Student: The target is a DUF177 domain-containing protein from Herpetosiphonaceae.
Target sequence: MSSELQFNVSQLLQEYVGATRQYTYENEQLDLGDGSRLRITEGDVKLTRTKNGVLVDAAMSGNVTLECVRCLSDFSQPVEFDFAEEYFATVHATTGAPLPEPEEPDVFKINGNHLLDLGDAAREYTLINLPIAPICRPDCRGLSFDGQNLNDNPEADNLDDQVIDERLAALKQLLKGA
Starting binder sequence: QRRILAIYEKIEKIIFKILSRRKSRKGNGKSFAKVYAIYEKRRLEMQLVLEEHARYYRYYLRRLRQ

Predicted starting complex, target first:
């Protein structure tokens, strides 16, 4: 699964700057590092030979199973993003000699076997594009104080949580305009 | 709330790594602005979560006094 997001770029590294490779994906998975996975339903990837390595241009759409912060049920969160990130070569493609590494921290690198792991970049962009407080649906009623899911059992509501939800929605609209 | 804050702190670190890469690469201002907009969205999202939590706690305390 994740191997479809790893590329041997040894041949691309030997081509002129500006040479490209293009790939599309319709059903792939990416581990996000916390046990969750992105299920990629549509992906477009372009690799471009640069002076120092390979530029990745990617656009991806998919879903991640998350836990709703209101009712604690699992649900499928859609996510989509695009990015451009350069991966730096660490070993010369023809001579095998080590190359100078960038001074910047946290740069993406092509390893000594000329493998480019797109998963490294895609993971970062997936995570930042997910909500930090996911809600399964906009009108989720959440839990009662005794832990019952009010979407399934609305008669369990001993407090008027709807007033709180309405005020949160109004506040979100105000902050969104800022 | 504690779990959401931990998630936010992780996301903030990732965003700043991305912003640092964009800042080091002059001429990539569109990409920097796009990632900065994501940061602003997550920051506002976290602020809303904290405000909702404080509001709910005060509402609950008022209900107990009646």
């Amino acid at each position: 699964m994740s191997s479809e997001l790893q590329f041997n770029v040894s041949q691309l590294l030997q081509e002129y700057v500006g040479a490209t490779r293009q790939y599309t994906y319709e059903n792939e998975q990416l581990d996000l590092g916390d046990g969750s996975r992105l299920r990629i339903t549509e992906g477009d990837v372009k690799l471009t030979r640069t002076k120092n390595g390979v530029l990745v241009d990617a656009a991806m759409s998919g879903n991640v199973t998350l836990e709703c912060v209101r009712c604690l049920s699992d649900f499928s969160q859609p996510v989509e993003f695009d990015f451009a990130e350069e991966y730096f070569a660490t070993v010369h493609a023809t001579t095998g000699a080590p190359l100078p590494e960038p001074e910047e921290p946290d740069v993406f690198k092509i390893n000594g076997n000329h493998l480019l792991d797109l998963g490294d970049a895609a993971r970062e962009y997936t995570l930042i594009n997910l909500p930090i407080a996911p809600i399964c649906r906009p009108d989720c009623r959440g839990l009662s104080f005794d832990g019952q899911n009010l979407n399934d059992n609305p008669e369990a509501d001993n407090l008027d949580d709807q007033v709180i939800d309405e005020r949160l929605a109004a506040l979100k609209q105000l902050l969104k305009g800022a | 709330q504690r779990r959401i804050l931990a998630i936010y702190e992780k996301i903030e670190k990732i965003i700043f790594k991305i912003l640092s890469r964009r800042k080091s690469r002059k001429g990539n201002g569109k990409s920097f602005a796009k990632v900065y907009a994501i940061y602003e969205k997550r920051r506002l999202e976290m602020q809303l979560v904290l405000e909702e939590h404080a509001r709910y706690y005060r509402y609950y305390l008022r209900r107990l006094r009646q």
All the structures and binding effects we discuss here are computed; none has been measured. The first candidate makes a single mutation in the binder's second helix, Arg42Lys. What happens?

Tutor: Predicted affinity is lower, so the starting sequence remains the working design. Arg42's side chain hydrogen-bonds to the backbone of the target's Ile128, Asn129 and Leu130, where a helix gives way to a loop. Lys42 keeps the bonds at Ile128 and Leu130 and rests against Ile132, but loses the one at Asn129. Elsewhere, the binder's Ile4 comes away from Ile132 and its Ile18 from Ile128. A likely reason is that lysine's single amine has fewer ways to hydrogen-bond than arginine's larger charged group.

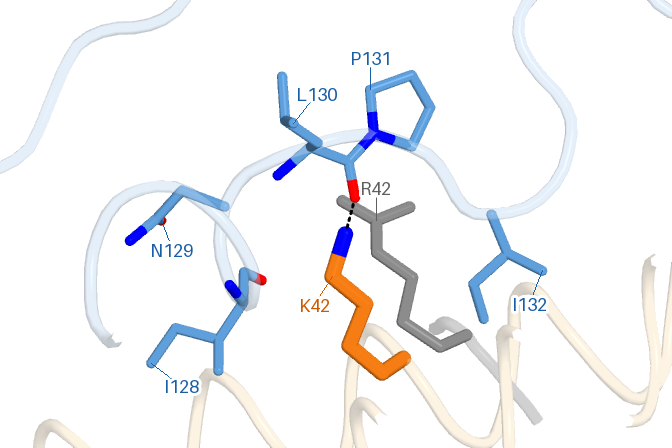
Arg42Lys in close-up, with the old side chain in gray, the new one in orange and the target's Ile128, Asn129, Leu130, Pro131 and Ile132 in blue. Dashes in these pictures mark polar contacts in a single prediction; the text goes by what most predictions agree on, which may be fewer bonds.

Student: Next is Lys10Arg, in the first helix. It keeps the positive charge but changes the group that carries it. Does that matter?

Tutor: Predicted affinity is essentially unchanged, and the mutation is not carried forward. Lys10 has only slight contact with the target's Asp34 and Leu127, while Arg10 forms a salt bridge with Asp34. The new charge pair brings no predicted benefit, perhaps because both charges were already well served by water.

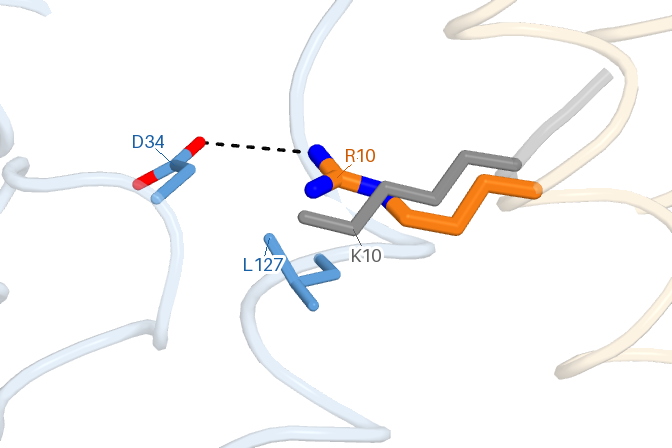
Close-up of Lys10Arg beside the target's Asp34 and Leu127.

Student: The next candidate combines three mutations: Arg21Glu in helix 1, with Arg42His and Leu48Val in helix 2. What is the result?

Tutor: The trio is predicted to weaken binding severely, and the working design stays as it is. Before the change, Arg21 forms salt bridges with the target's Glu85 and Glu124, hydrogen-bonds to the backbone of Asp106 and lies against Phe108. Arg42 makes its backbone hydrogen bonds, and Leu48 has no lasting contact. The model can't place the new side chains reliably, so there are no new contacts to read. Putting a negative charge at 21, among acidic target residues, probably causes repulsion, but the three mutations were not separated.

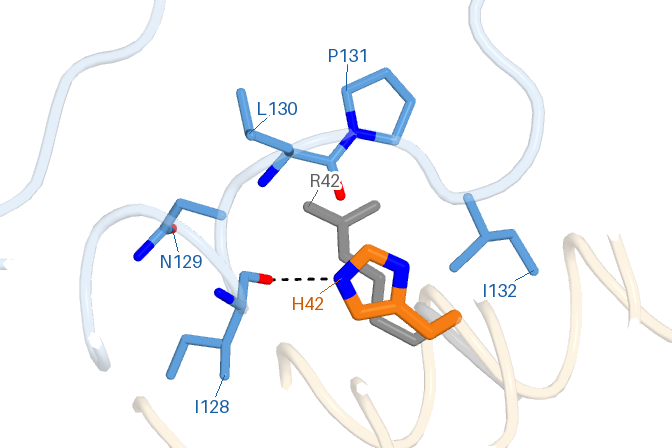
Close-up of Arg42His near the target's Ile128, Asn129, Leu130, Pro131 and Ile132.

Student: Now Arg3Phe, near the start of helix 1. Arg3 has a salt bridge with the target's Glu67, and phenylalanine can't form one. How does it fare?

Tutor: It is predicted to bind more tightly, and Arg3Phe joins the working design. Phe3 itself settles against nothing on the target, and the salt bridge is gone. The binder shifts in its predicted pose: Arg25 gains a salt bridge with Glu104 and Arg42 now also touches Ile132, while Ile4 and Met46 lose their contacts with Ile132. These mixed changes don't clearly explain the gain.

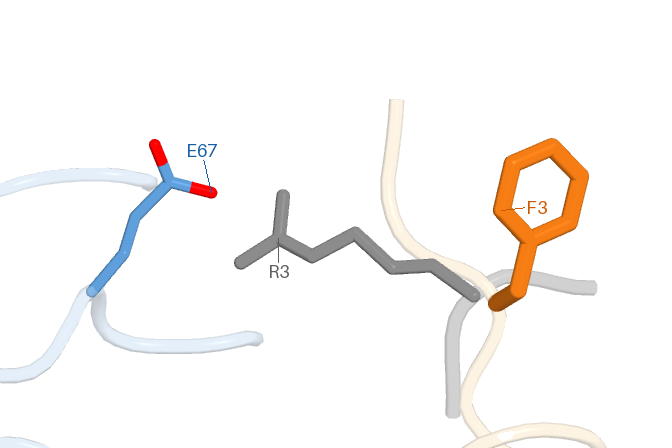
Close-up of Arg3Phe near the target's Glu67.

Student: With Phe3 in place, the next candidate is Ile4Val, one position along. What does trimming that side chain do?

Tutor: Nothing that registers: predicted affinity stays level, and Ile4 is kept. In the working design Ile4 sits against the target's Val69, in a loop. Val4 leans on Ile132 instead as the pose shifts, with Met46 regaining Ile132 and Arg42 letting go of it. Both side chains are nonpolar and similar in size, which may be why either one serves.

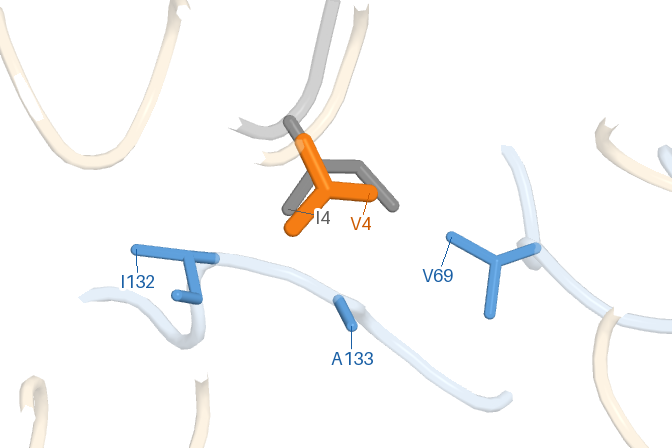
Close-up of Ile4Val near the target's Val69, Ile132 and Ala133.

Student: Ile4Val returns in the next candidate, together with Lys17Arg in helix 1 and Val49Tyr in helix 2. How does this combination do?

Tutor: Predicted affinity increases, and all three mutations enter the working design. Val4 now rests on the target's Ala133. Arg17 does what Lys17 did, pairing with Glu124 and lying along Asp106. Val49 was only grazing Ala133, whereas Tyr49 makes proper contact with it, probably because its side chain is larger. Since Ile4Val alone made no difference, the gain seems to need Lys17Arg, Val49Tyr or the combination, but nothing here tells us which.

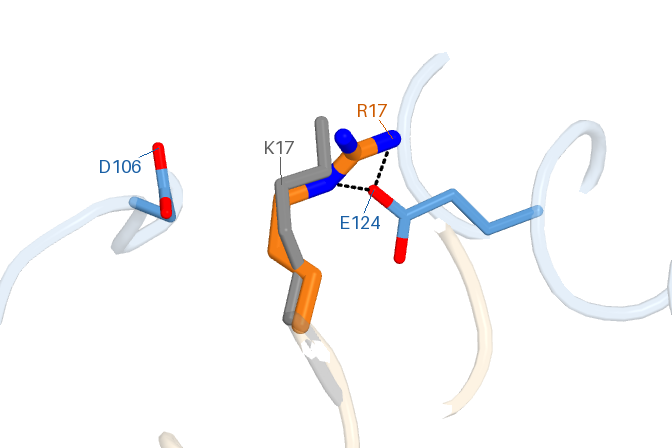
Close-up of Lys17Arg near the target's Asp106 and Glu124.

Student: Next is Arg22Leu, towards the end of helix 1. Arg22 forms a salt bridge with the target's Glu85 and a hydrogen bond with Tyr125. What happens when a nonpolar side chain replaces it?

Tutor: The change is predicted to strengthen binding, so Leu22 is carried forward. It gives up both polar interactions and only skims Ala84, Glu85 and Tyr125. Nearby, the binder's Ile18 picks up contact with Glu124. That small addition hardly accounts for the improvement, so the contacts leave it unexplained.

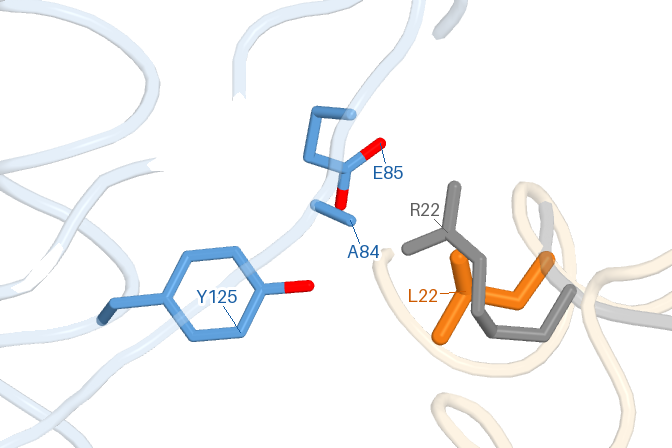
Close-up of Arg22Leu near the target's Ala84, Glu85 and Tyr125.

Student: Then Tyr36Glu, in helix 2. An aromatic side chain becomes an acidic one. Does the target notice?

Tutor: Apparently not. Predicted affinity holds steady, and Tyr36 stays. Neither side chain has a lasting contact with the target, so position 36 probably lies too far from it for the swap to count.

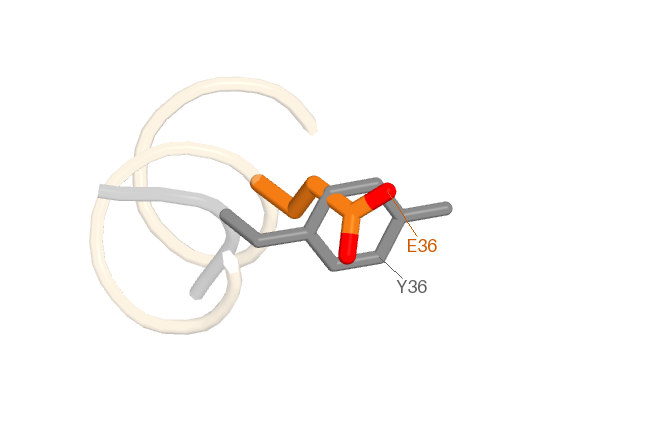
Close-up of Tyr36Glu, where no target residue is close enough to be drawn.

Student: Another set of three: Tyr8Met and Leu22Tyr in helix 1, and Tyr57Phe in helix 2. What do they do together?

Tutor: Together they are predicted to bind more weakly, and none is kept. Met8 still sits against the target's Ile132, as Tyr8 did. Tyr22 gains hydrogen bonds to Tyr125 and to the backbone of Ala84. Phe57, however, loses Tyr57's contact with Leu171 and Leu175. The pose also shifts, with Val4 gaining Ile132 while Ile18 loses Glu124 and Arg25 loses Phe88. The new hydrogen bonds evidently don't make up for the rest, but the candidate doesn't show which mutation is responsible.

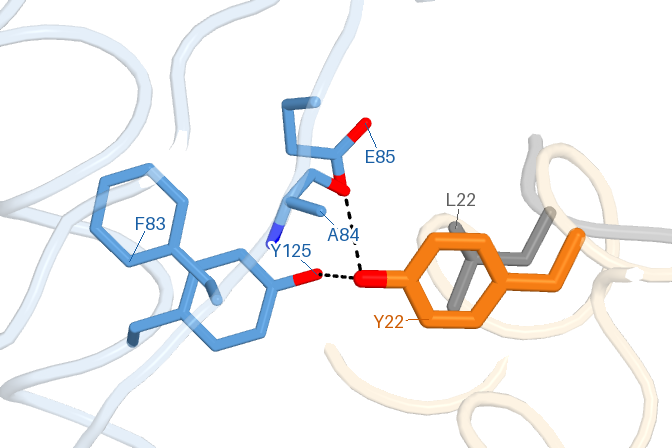
Close-up of Leu22Tyr near the target's Phe83, Ala84, Glu85 and Tyr125.

Student: Ser31Ala comes next, at the start of helix 2. It removes a small polar group. Any effect?

Tutor: No meaningful one; predicted affinity is about the same, and Ser31 remains. Serine was only brushing the target's Ala84, and alanine loses even that. Arg21 moves its packing from Glu85 to Asp106. With so little contact at 31 to begin with, there was probably little to lose.

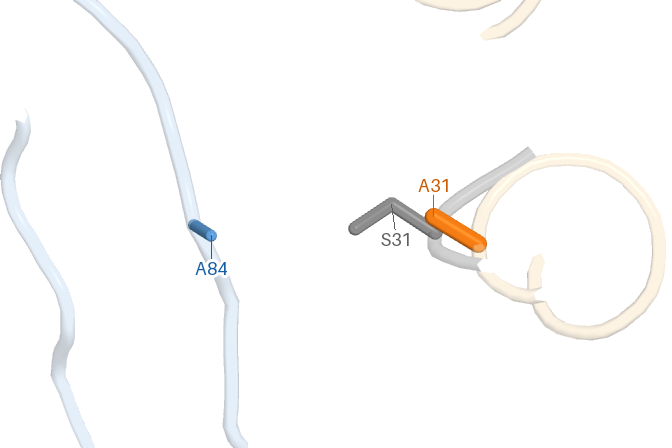
Close-up of Ser31Ala near the target's Ala84.

Student: The next candidate changes three helix 2 residues: Arg42Tyr, Glu52Pro and Tyr59Met. How does it compare?

Tutor: Its predicted affinity is lower, and the working design stands. Tyr42 hydrogen-bonds to the backbone of the target's Leu127 and Leu130, but no longer to Ile128 or Asn129. Pro52 loses Glu52's salt bridge with Arg70, and Met59 loses Tyr59's contact with Ile164. The pose moves, and Val4 gains Ile132. Proline tends to disrupt a helix, which may contribute, but the three effects can't be told apart.

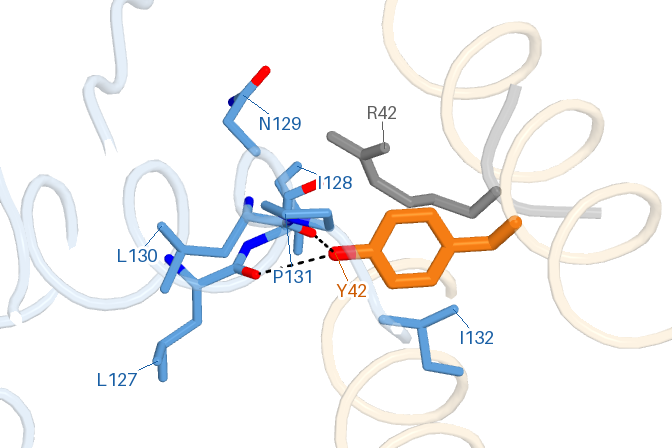
Close-up of Arg42Tyr near the target's Leu127, Ile128, Asn129, Leu130, Pro131 and Ile132.

Student: Now Tyr57Arg alone. Tyr57 lies against the target's Leu171 and Leu175. What does a charged side chain do there?

Tutor: It leaves predicted affinity about where it was, so Tyr57 is retained. Arg57 finds no lasting contact, and the packing on both leucines disappears. That suggests this patch adds little to predicted binding.

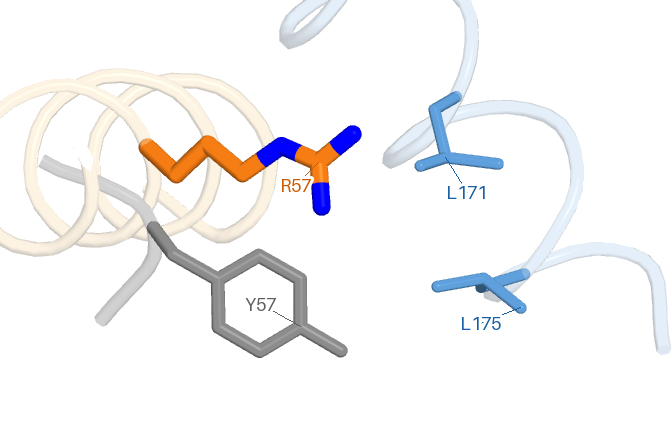
Close-up of Tyr57Arg near the target's Leu171 and Leu175.

Student: Position 42 comes up again with Arg42Ile, this time by itself. Can a nonpolar side chain stand in for arginine?

Tutor: By these predictions it can: affinity is much the same, though Arg42 is kept. Ile42 gives up every hydrogen bond to the backbone of Ile128, Asn129 and Leu130, and instead packs against Ile128 and Ile132. Nonpolar contact probably offsets the lost polar contact here.

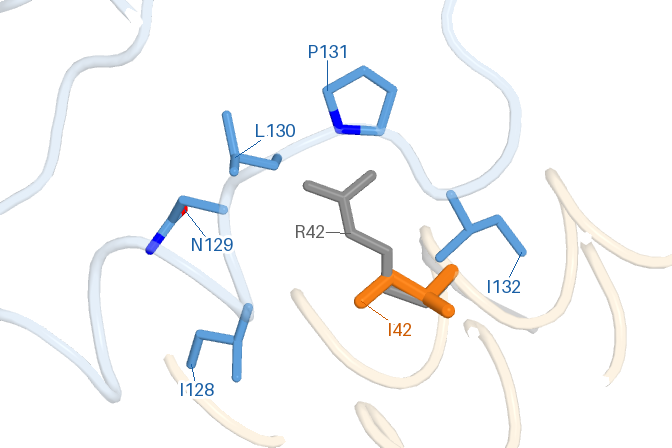
Close-up of Arg42Ile near the target's Ile128, Asn129, Leu130, Pro131 and Ile132.

Student: Further along helix 2, the next candidate combines Glu52Gly, Tyr57Trp and Tyr60Phe. What is predicted?

Tutor: No real change in affinity, and none of the three is adopted. Gly52 loses the salt bridge with the target's Arg70, Trp57 loses Leu171 and Leu175, and Phe60 loses Tyr60's contact with Ile164 and Leu168. All that contact goes at no visible cost, so this end of the interface probably contributes weakly, unless opposing effects cancel.

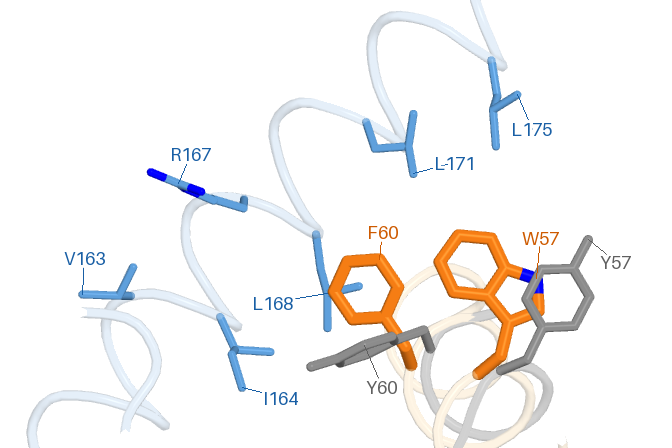
Close-up of Tyr57Trp and Tyr60Phe near the target's Val163, Ile164, Arg167, Leu168, Leu171 and Leu175.

Student: Next come Ala6Asp in helix 1 and Tyr56Val and Tyr59Leu in helix 2. Do they shift anything?

Tutor: Predicted affinity barely moves, and the working design is unchanged. Positions 6 and 56 have no lasting contact before or after. Leu59 loses Tyr59's packing on the target's Ile164, which again seems to matter little.

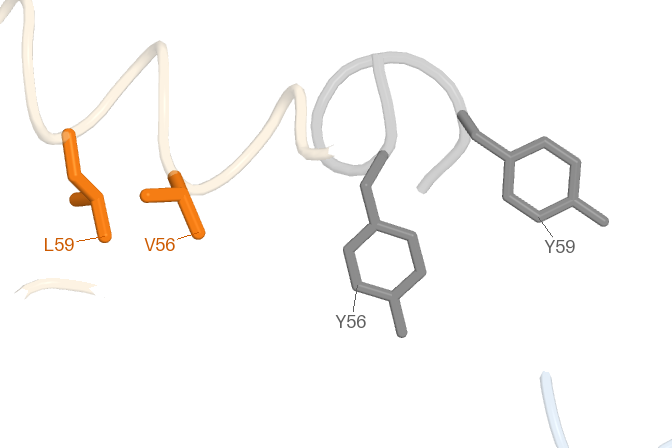
Close-up of Tyr59Leu and Tyr56Val, with the old binder laid onto the new pose and no target residue close enough to be drawn.

Student: And Glu52Leu on its own, which removes the salt bridge with the target's Arg70?

Tutor: It is predicted to bind about as well as before, so Glu52 stays. Leu52 makes no lasting contact, and the pose shifts. The salt bridge probably earns little, since water can serve both charges when they are apart.

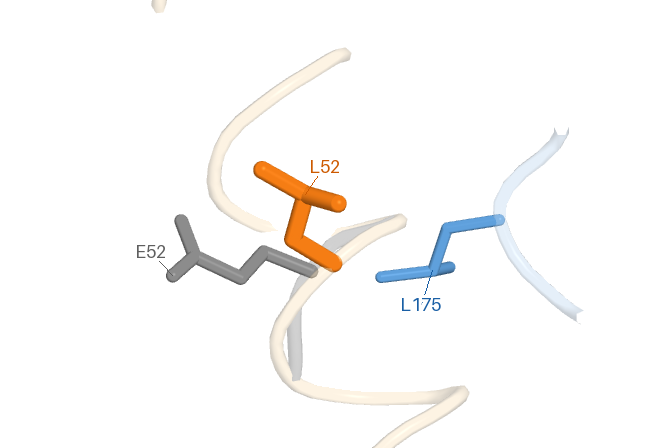
Close-up of Glu52Leu near the target's Leu175, with the old binder laid onto the new pose.

Student: So which design do the predictions favor overall?

Tutor: The one carrying Arg3Phe, Ile4Val, Lys17Arg, Arg22Leu and Val49Tyr. Its predicted affinity is far higher than that of the starting binder.
Final binder sequence: QRFVLAIYEKIEKIIFRILSRLKSRKGNGKSFAKVYAIYEKRRLEMQLYLEEHARYYRYYLRRLRQ

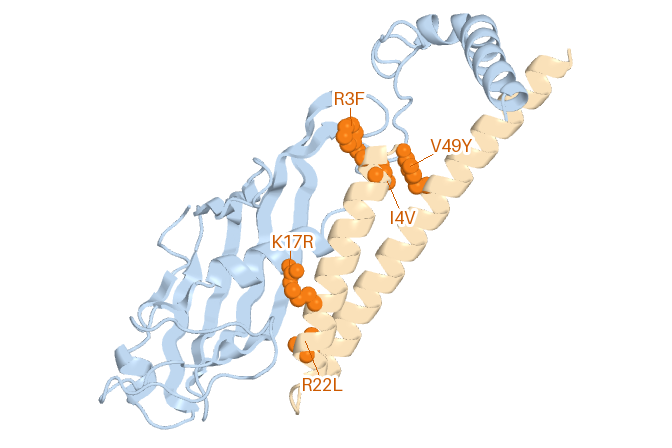
The whole final complex, with the target in pale blue, the binder in pale orange and the side chains that differ from the start as orange spheres.

Student: What, then, does this target want from a binder?

Tutor: The predictions favor a nonpolar face on helix 1, where Ile7, Ile11, Ile14, Ile15 and Ile18 meet a greasy target surface that includes Leu127, Ile128 and Ile132. Those isoleucines were never varied, so their importance is inferred from contacts alone. At position 4, valine and isoleucine look interchangeable.

Around that face, basic side chains suit the target's acidic residues. Position 17 works with lysine or arginine near Glu124. Arg21 sits among Glu85, Glu124 and Asp106, and an acidic residue there is best avoided, although glutamate was tried only alongside other mutations. More charge is not always better, though: Leu22 is favored over Arg22, and Phe3 over Arg3, for reasons the contacts don't show.

On helix 2, position 42 favors arginine for its backbone hydrogen bonds or isoleucine for nonpolar packing. Lysine is weaker, and histidine and tyrosine appeared only in weaker combinations. Glu45, which was never changed, hydrogen-bonds to the backbone of Ile132 and Ala133 and seems worth keeping. Tyr49 reaches Ala133, but its share of the gain is unproven.

Positions 10, 31, 36, 52 and 57 each tolerated a single mutation, so they offer room for other needs. Proline at 52 is still a risk within the helix, though its own effect was never isolated. The broader lesson is that a visible contact isn't necessarily a valuable one: several salt bridges and tyrosine contacts here could be lost with no predicted penalty.